# Fitting a minibinder to an ascorbate-specific EIIA protein

How do you cover a surface where leucine and methionine side chains lie beside histidines and carboxylates? Burying nonpolar groups is favorable, but burying polar ones strips them of water, a cost that new interactions must repay. That is the problem at this site on the ascorbate-specific PTS system EIIA component from Atopobiaceae.

Target sequence: MLLSQLYELRHYNLVDGPLTWRDALREGIKPLVADGSVEEVYADCLIRNVEKHGPYIVLIPGVAMPHAVEGAVGTNREAISFMRVKQPVHFGAKDDPDTTAQIFFTLSDVDAASHLTNMQHLAAVMSNEEVVEKLSKIESPEELLEIDKLVGDE

Starting binder, 82 residues: MSRKVKTPVEIILRYVANGGATPEDLDRLTKGDLEKLERLLKGAIERFKEEIERAESPVERKRLKEKLEEYEKRLEEVRRRQ

The predicted pose of the binder on its target:
């Protein structure tokens, strides 16, 4: 459900890297900038949040959920975008899996209710190890439709 | 076959979304997991506070304040485990 919606909205990008973590945050919002869901300045907000608070956005090894915890600017509508970076992005030491990600689910939210709904959808995706593994190896956007079949109905 | 036990990320995200984690679920979280959960709850609380400030309807403002109270209680529960 979520992954198919991202496919239909074109809220995805597949990137090879290597990227610094700052460049990954900028790259991850590009599909949302393209349709006006966010402004480019939102990446500056995400970067400031990580600089201030550390890489709290890496929720499990390999997967980050960029979002602002304070000072959000440039969020015009509720949206999620998926990015896969082929070469792992390091927020800290290269051998620290707790600060490394290949998968990014970038959130833009305009109210608390939509923010909470998105977290519920992401819980189903991020808790499925097979789905996470397949997303890290994705090579074409059409695979999002097939991988979504593995998530199960909520 | 039995169902899988909830993963830490599932517990974190469901608790923020709807408070659906049991005390047993929360007790399984590491210190690092609880710190991530705390930050997500603080983000949600900040969103409710901003939304309350701009709410135009007394009914909407009251509902938002009730939600804010729920989230402040969830944050307190997480902090007690730290």
């Amino acid at each position: 459900m979520l992954l198919s919606q991202l496919y239909e909205l074109r809220h995805y990008n597949l990137v090879d890297g290597p990227l610094t973590w700052r460049d990954a945050l900028r790259e991850g919002i590009k599909p949302l900038v393209a349709d006006g869901s966010v402004e480019e300045v939102y990446a500056d907000c995400l970067i400031r949040n990580v600089e201030k608070h550390g890489p709290y956005i890496v929720l499990i090894p390999g997967v980050a959920m960029p979002h602002a915890v304070e000072g959000a600017v440039g969020t015009n509508r509720e949206a999620i975008s998926f990015m896969r970076v082929k070469q792992p992005v390091h927020f800290g030491a290269k051998d620290d899996p707790d600060t490394t990600a290949q998968i990014f689910f970038t959130l833009s939210d305009v109210d608390a209710a939509s923010h909470l709904t998105n977290m519920q959808h992401l819980a189903a995706v991020m808790s499925n190890e097979e789905v996470v593994e397949k997303l890290s190896k994705i090579e074409s956007p059409e695979e999002l439709l097939e991988i979504d079949k593995l998530v199960g109905d909520e | 076959m039995s169902r899988k036990v909830k993963t830490p990320v599932e517990i974190i995200l469901r608790y923020v979304a709807n408070g659906g984690a049991t005390p047993e679920d929360l007790d399984r979280l590491t210190k690092g997991d609880l710190e991530k959960l705390e930050r997500l709850l603080k983000g949600a609380i900040e969103r409710f506070k901003e939304e309350i400030e701009r709410a135009e309807s007394p009914v909407e403002r009251k509902r938002l304040k009730e939600k804010l109270e729920e989230y402040e209680k969830r944050l307190e529960e997480v902090r007690r485990r730290q």

Nothing here comes from an assay: all structures and effects on binding are computed predictions. Each mutant is made from, and compared with, the best design so far, called the template. Replacements always refer to the binder.

## 1. R47L

Binder Arg47, in helix 3, lies against target Ala112 and forms a salt bridge with Asp109. Compared with the template, R47L produces tighter predicted binding and is carried forward. Leucine meets target Asp109, Val110, Ala112 and His115. Its nonpolar packing probably outweighs the lost salt bridge.

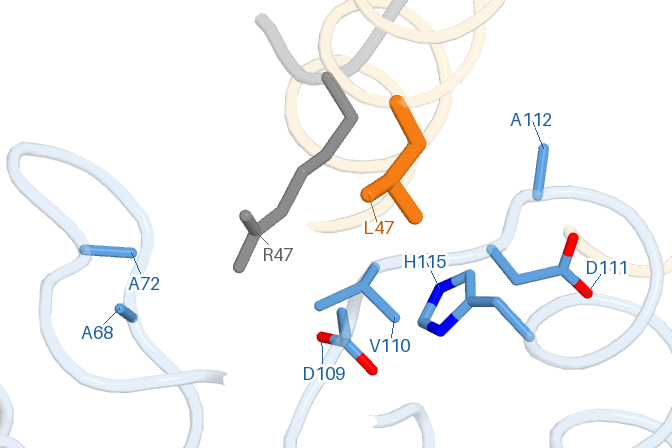
R47L near target Asp109, Val110, Ala112 and His115, with the old side chain gray, the new one orange and target residues blue. The close-ups each come from a single predicted structure, whose polar contacts are dashed; the text follows the consensus of the predictions, so the two can differ.

## 2. K42E

Binder Lys42, also in helix 3, has no stable target contact. Given K42E, the binder is predicted to bind better, so this becomes the template. Glutamate only grazes target Val69. Elsewhere, binder Lys36 gains contact with target Tyr56, while binder Phe48 loses target Leu116. These shifts offer no clear explanation.

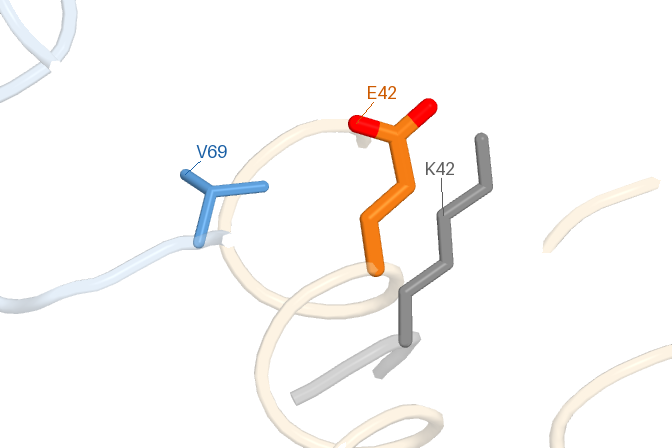
K42E beside target Val69.

## 3. R39I

Binder Arg39, in helix 3, rests on target His53, Tyr56 and Val69. R39I is predicted to be affinity-neutral, and the template stays. Isoleucine keeps Tyr56 and Val69 but loses His53, suggesting that arginine's charge and reach are dispensable.

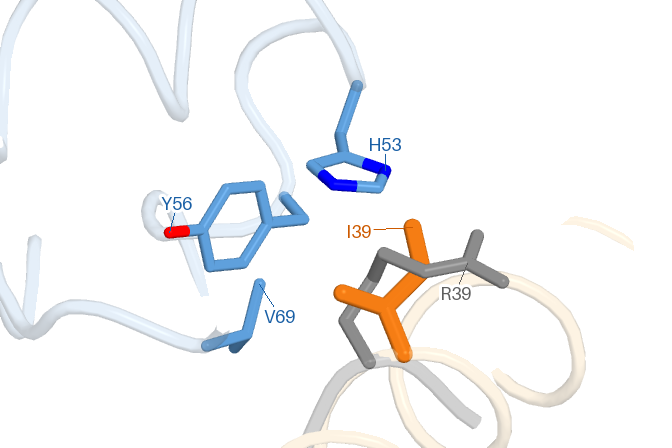
R39I with target His53, Tyr56 and Val69.

## 4. A55V

Binder Ala55 sits in a loop, without lasting target contact. For A55V the prediction is essentially no change in binding, and it is not kept. Valine also finds no partner, so its extra carbons presumably add nothing.

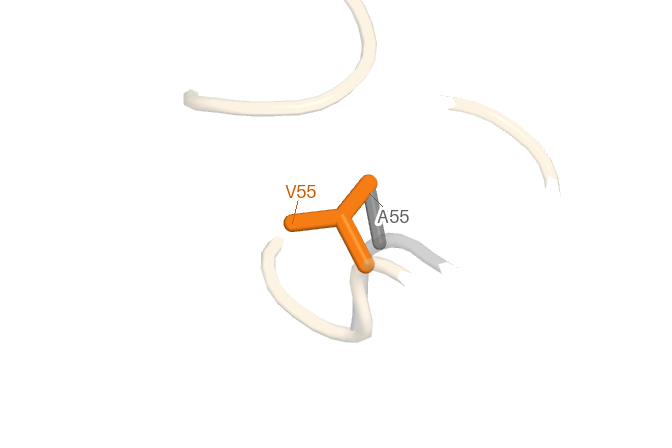
A55V, with no target residue close enough to draw.

## 5. V9A/L13F/A17L/G43A

In binder helix 1, Val9 touches target Leu59, Ile60, Met126 and Ser127; Leu13 touches Met65, Leu122 and Ala123; and Ala17 touches Met119 and Gln120. Binder Gly43, in helix 3, brushes target Ala68 and Val69. With V9A/L13F/A17L/G43A, the binder is expected to hold the target less firmly, and the mutant is dropped.

Ala9 retains only a faint contact with target Ile60. Phe13 trades target Met65 and Leu122 for Met119 and Met126, Leu17 adds target Leu116, and Ala43 remains marginal. Poorer packing along helix 1 is a plausible cause, but no single replacement can be blamed.

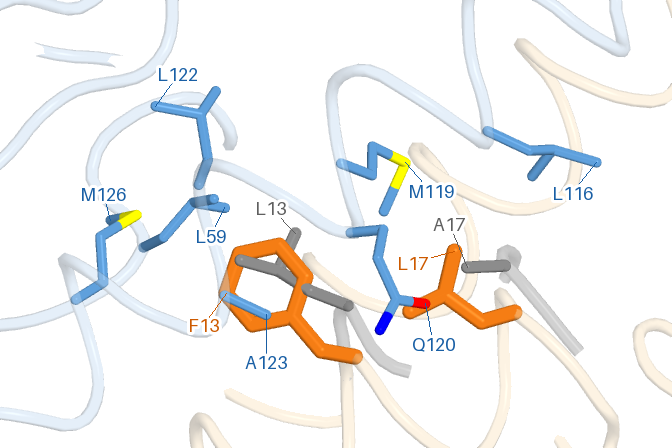
L13F and A17L with target Leu59, Leu116, Met119, Gln120, Leu122, Ala123 and Met126.

## 6. E72K

Binder Glu72, in helix 4, has no persistent target contact. Against the template, E72K gives equivalent computed binding and is set aside. Lysine makes no contact either, which likely explains why the charge reversal matters little.

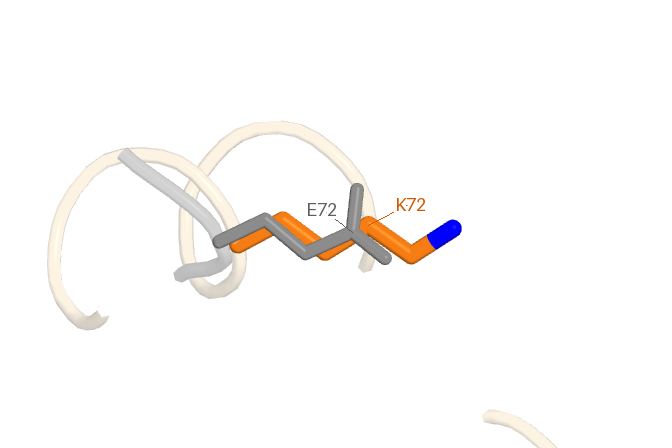
E72K, with no target residue near enough to show.

## 7. T22S

Binder Thr22 is a loop residue off the interface. Given T22S, the binder is expected to bind no differently, so the template stands. Serine also stays clear of the target, and the missing methyl group apparently costs little.

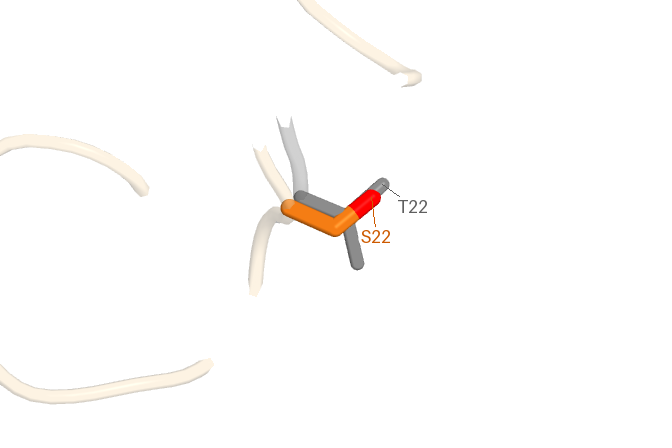
T22S, with no target residue within drawing range.

## 8. L13V

Binder Leu13 nestles against target Met65, Leu122 and Ala123. L13V is predicted to reduce affinity and is discarded. Valine touches target Met119 and Ala123 but loses Met65 and Leu122, as phenylalanine did in mutant 5. Leucine's particular length and shape seem to suit this patch.

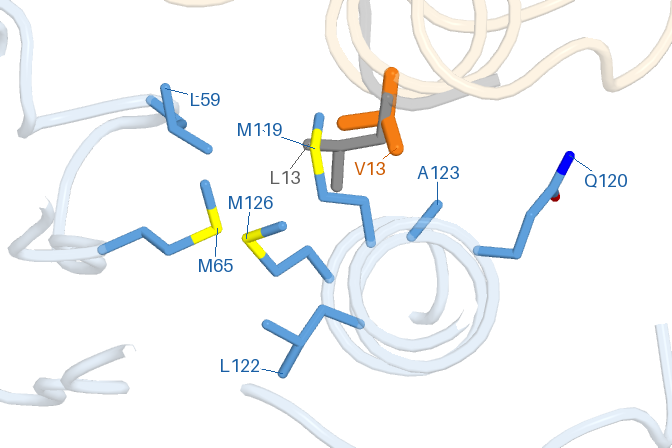
L13V with target Met65, Met119, Leu122 and Ala123.

## 9. T7V/R39I/Y71Q/E72K

Binder Thr7, in a loop, grazes target Ser127, and Arg39 rests on target His53, Tyr56 and Val69. In binder helix 4, Tyr71 lies against target Leu116, while Glu72 has no partner. T7V/R39I/Y71Q/E72K yields a better predicted binder, and all four replacements enter the template.

Val7 sits more closely on target Ser127, Ile39 keeps target Tyr56 and Val69, Gln71 only skims target Leu116, and Lys72 remains off the interface. Binder Ala17 now reaches target Leu116, and the backbone of binder Gly19 hydrogen-bonds to target Gln120. R39I and E72K are each neutral alone, which points toward T7V, Y71Q or a joint effect without separating them.

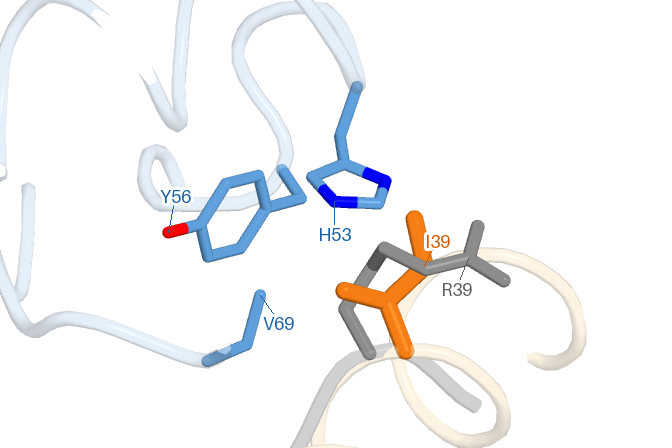
R39I with target His53, Tyr56 and Val69.

## 10. V9E

Binder Val9 sits among target Leu59, Ile60, Met126 and Ser127. With V9E, the modelled binder holds the target less firmly, so valine stays. Glutamate keeps only Ile60 and Met126. The lost packing, plus a carboxylate in largely nonpolar surroundings, probably accounts for the drop.

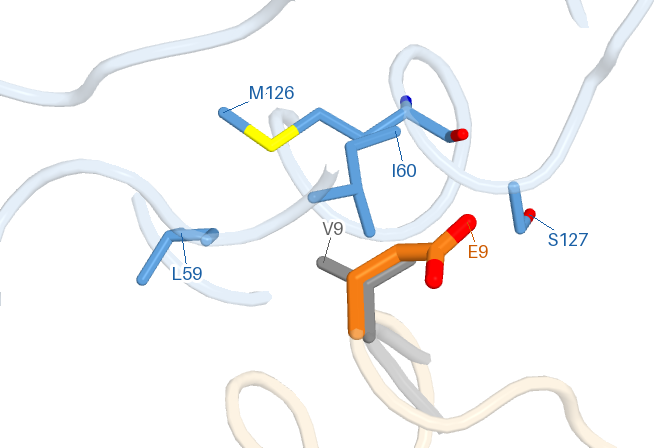
V9E among target Leu59, Ile60, Met126 and Ser127.

## 11. R14K

Binder Arg14, in helix 1, hydrogen-bonds to target Gln120 and leans on Ala123. Relative to the template, R14K produces about the same predicted binding and is not adopted. Lysine keeps Ala123 but loses the hydrogen bond, which therefore seems to contribute little.

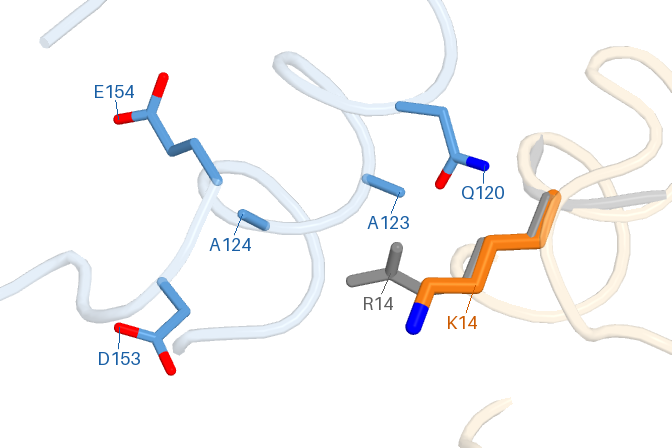
R14K near target Gln120, Ala123 and Ala124.

## 12. L47A

Binder Leu47 now covers target Asp109, Asp111, Ala112 and His115. Given L47A, the binder is predicted to bind worse, and leucine is retained. Alanine reaches only Ala112. Together with mutant 1, this suggests that the position needs nonpolar bulk, beyond simply being rid of arginine.

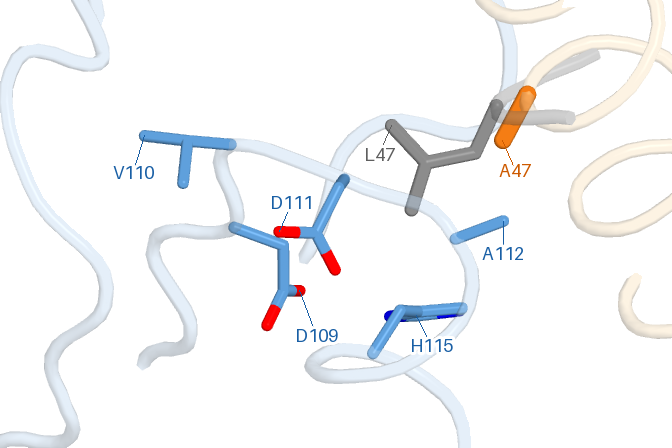
L47A with target Asp109, Asp111, Ala112 and His115.

## 13. V9L

Binder Val9 contacts target Leu59, Ile60, Met126 and Ser127. V9L comes out as affinity-reducing in the prediction and is not kept. Leucine holds the nonpolar partners but loses Ser127, as alanine and glutamate did. Hydrophobicity alone appears insufficient, and valine's compact, beta-branched shape probably fits better.

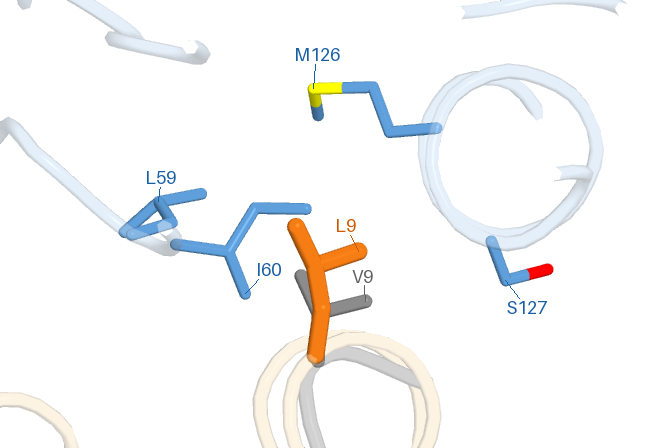
V9L among target Leu59, Ile60, Met126 and Ser127.

## 14. G43D

Binder Gly43 makes only glancing contact with target Val69. For G43D, the forecast is little change in binding, so glycine stays. Aspartate hydrogen-bonds to target His67 and presses on Val69, while binder Ile39 loses Val69. The gains may just offset that loss and the cost of desolvating a carboxylate.

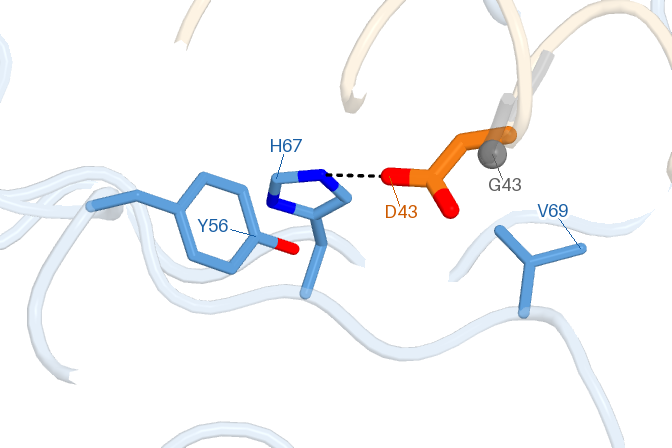
G43D with target Tyr56, His67 and Val69.

## 15. E10R

Binder Glu10, in helix 1, lies against target Ser127. With E10R, the binder is predicted to grip less firmly, and the template is unchanged. Arginine keeps Ser127 and adds a salt bridge to target Glu154. However, binder Val7 loses target Ser127, and binder Arg14 loses target Gln120 and Ala123. The new ion pair apparently fails to repay the disturbance to its neighbors.

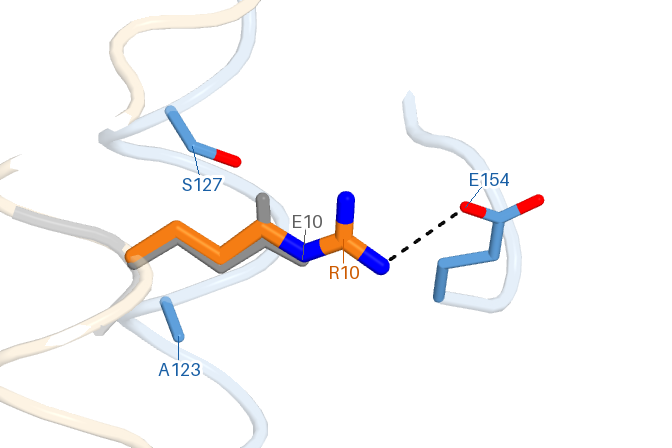
E10R with target Ala123, Ser127 and Glu154.

## 16. V7S/G20S/L40R/E42A

In the binder's loops, Val7 rests on target Ser127 and Gly20 skims target Gln120. In helix 3, Leu40 lies against target His67 and Glu42 grazes target Val69. Compared with the template, V7S/G20S/L40R/E42A produces far looser predicted binding and is discarded.

Ser7 barely reaches target Ser127, Ser20 and Ala42 have no stable contacts, and binder Gly19 loses its hydrogen bond to target Gln120. Arg40 touches target Leu59 and hydrogen-bonds to His67 and the Met65 backbone. Burying its charge could be costly despite those bonds, but the replacements cannot be judged separately.

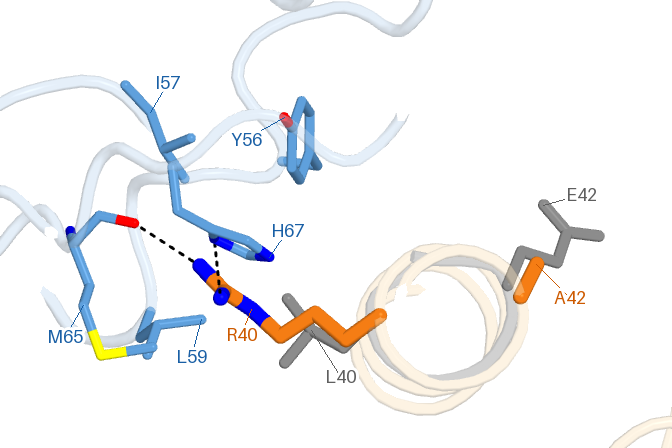
L40R and E42A with target Tyr56, Leu59, Met65 and His67.

## What this target wants from a binder

The best design overall is mutant 9, which carries T7V/R39I/K42E/R47L/Y71Q/E72K. Its predicted binding is far better than the starting binder's, and its interface is modelled with confidence.

Final sequence: MSRKVKVPVEIILRYVANGGATPEDLDRLTKGDLEKLEILLEGAIELFKEEIERAESPVERKRLKEKLEEQKKRLEEVRRRQ

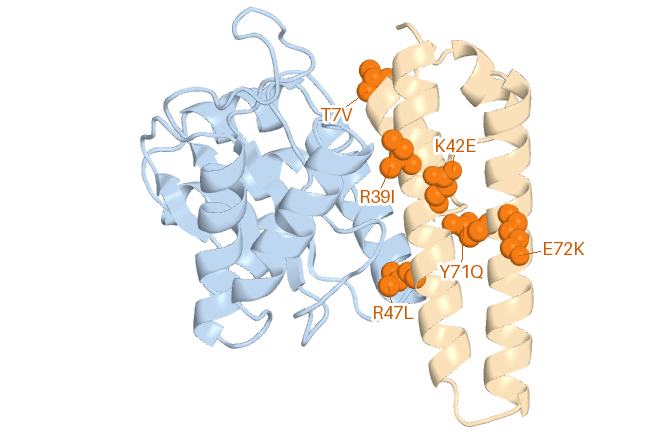
The final complex, with the target pale blue, the binder pale orange and side chains that differ from the start as orange spheres.

The predictions favor nonpolar side chains of the right shape. In binder helix 1, that means valine at 9, against target Leu59, Ile60, Met126 and Ser127, and leucine at 13, reaching target Met65 and Leu122. In helix 3, it means leucine at 47, spanning target Asp109, Asp111, Ala112 and His115. Glutamate is preferred over arginine at binder position 10 and, for unclear reasons, over lysine at 42.

Binder Val7 and Leu40 are reasonable to keep, though neither is tested alone. Positions 14, 39 and 43 tolerate the alternatives tried, as do 22, 55 and 72 away from the interface.

The predictions argue against charging or enlarging binder position 9 and against shrinking 13 or 47. Avoid also assuming that a new salt bridge or hydrogen bond is a gain, since here neither reliably improves computed binding.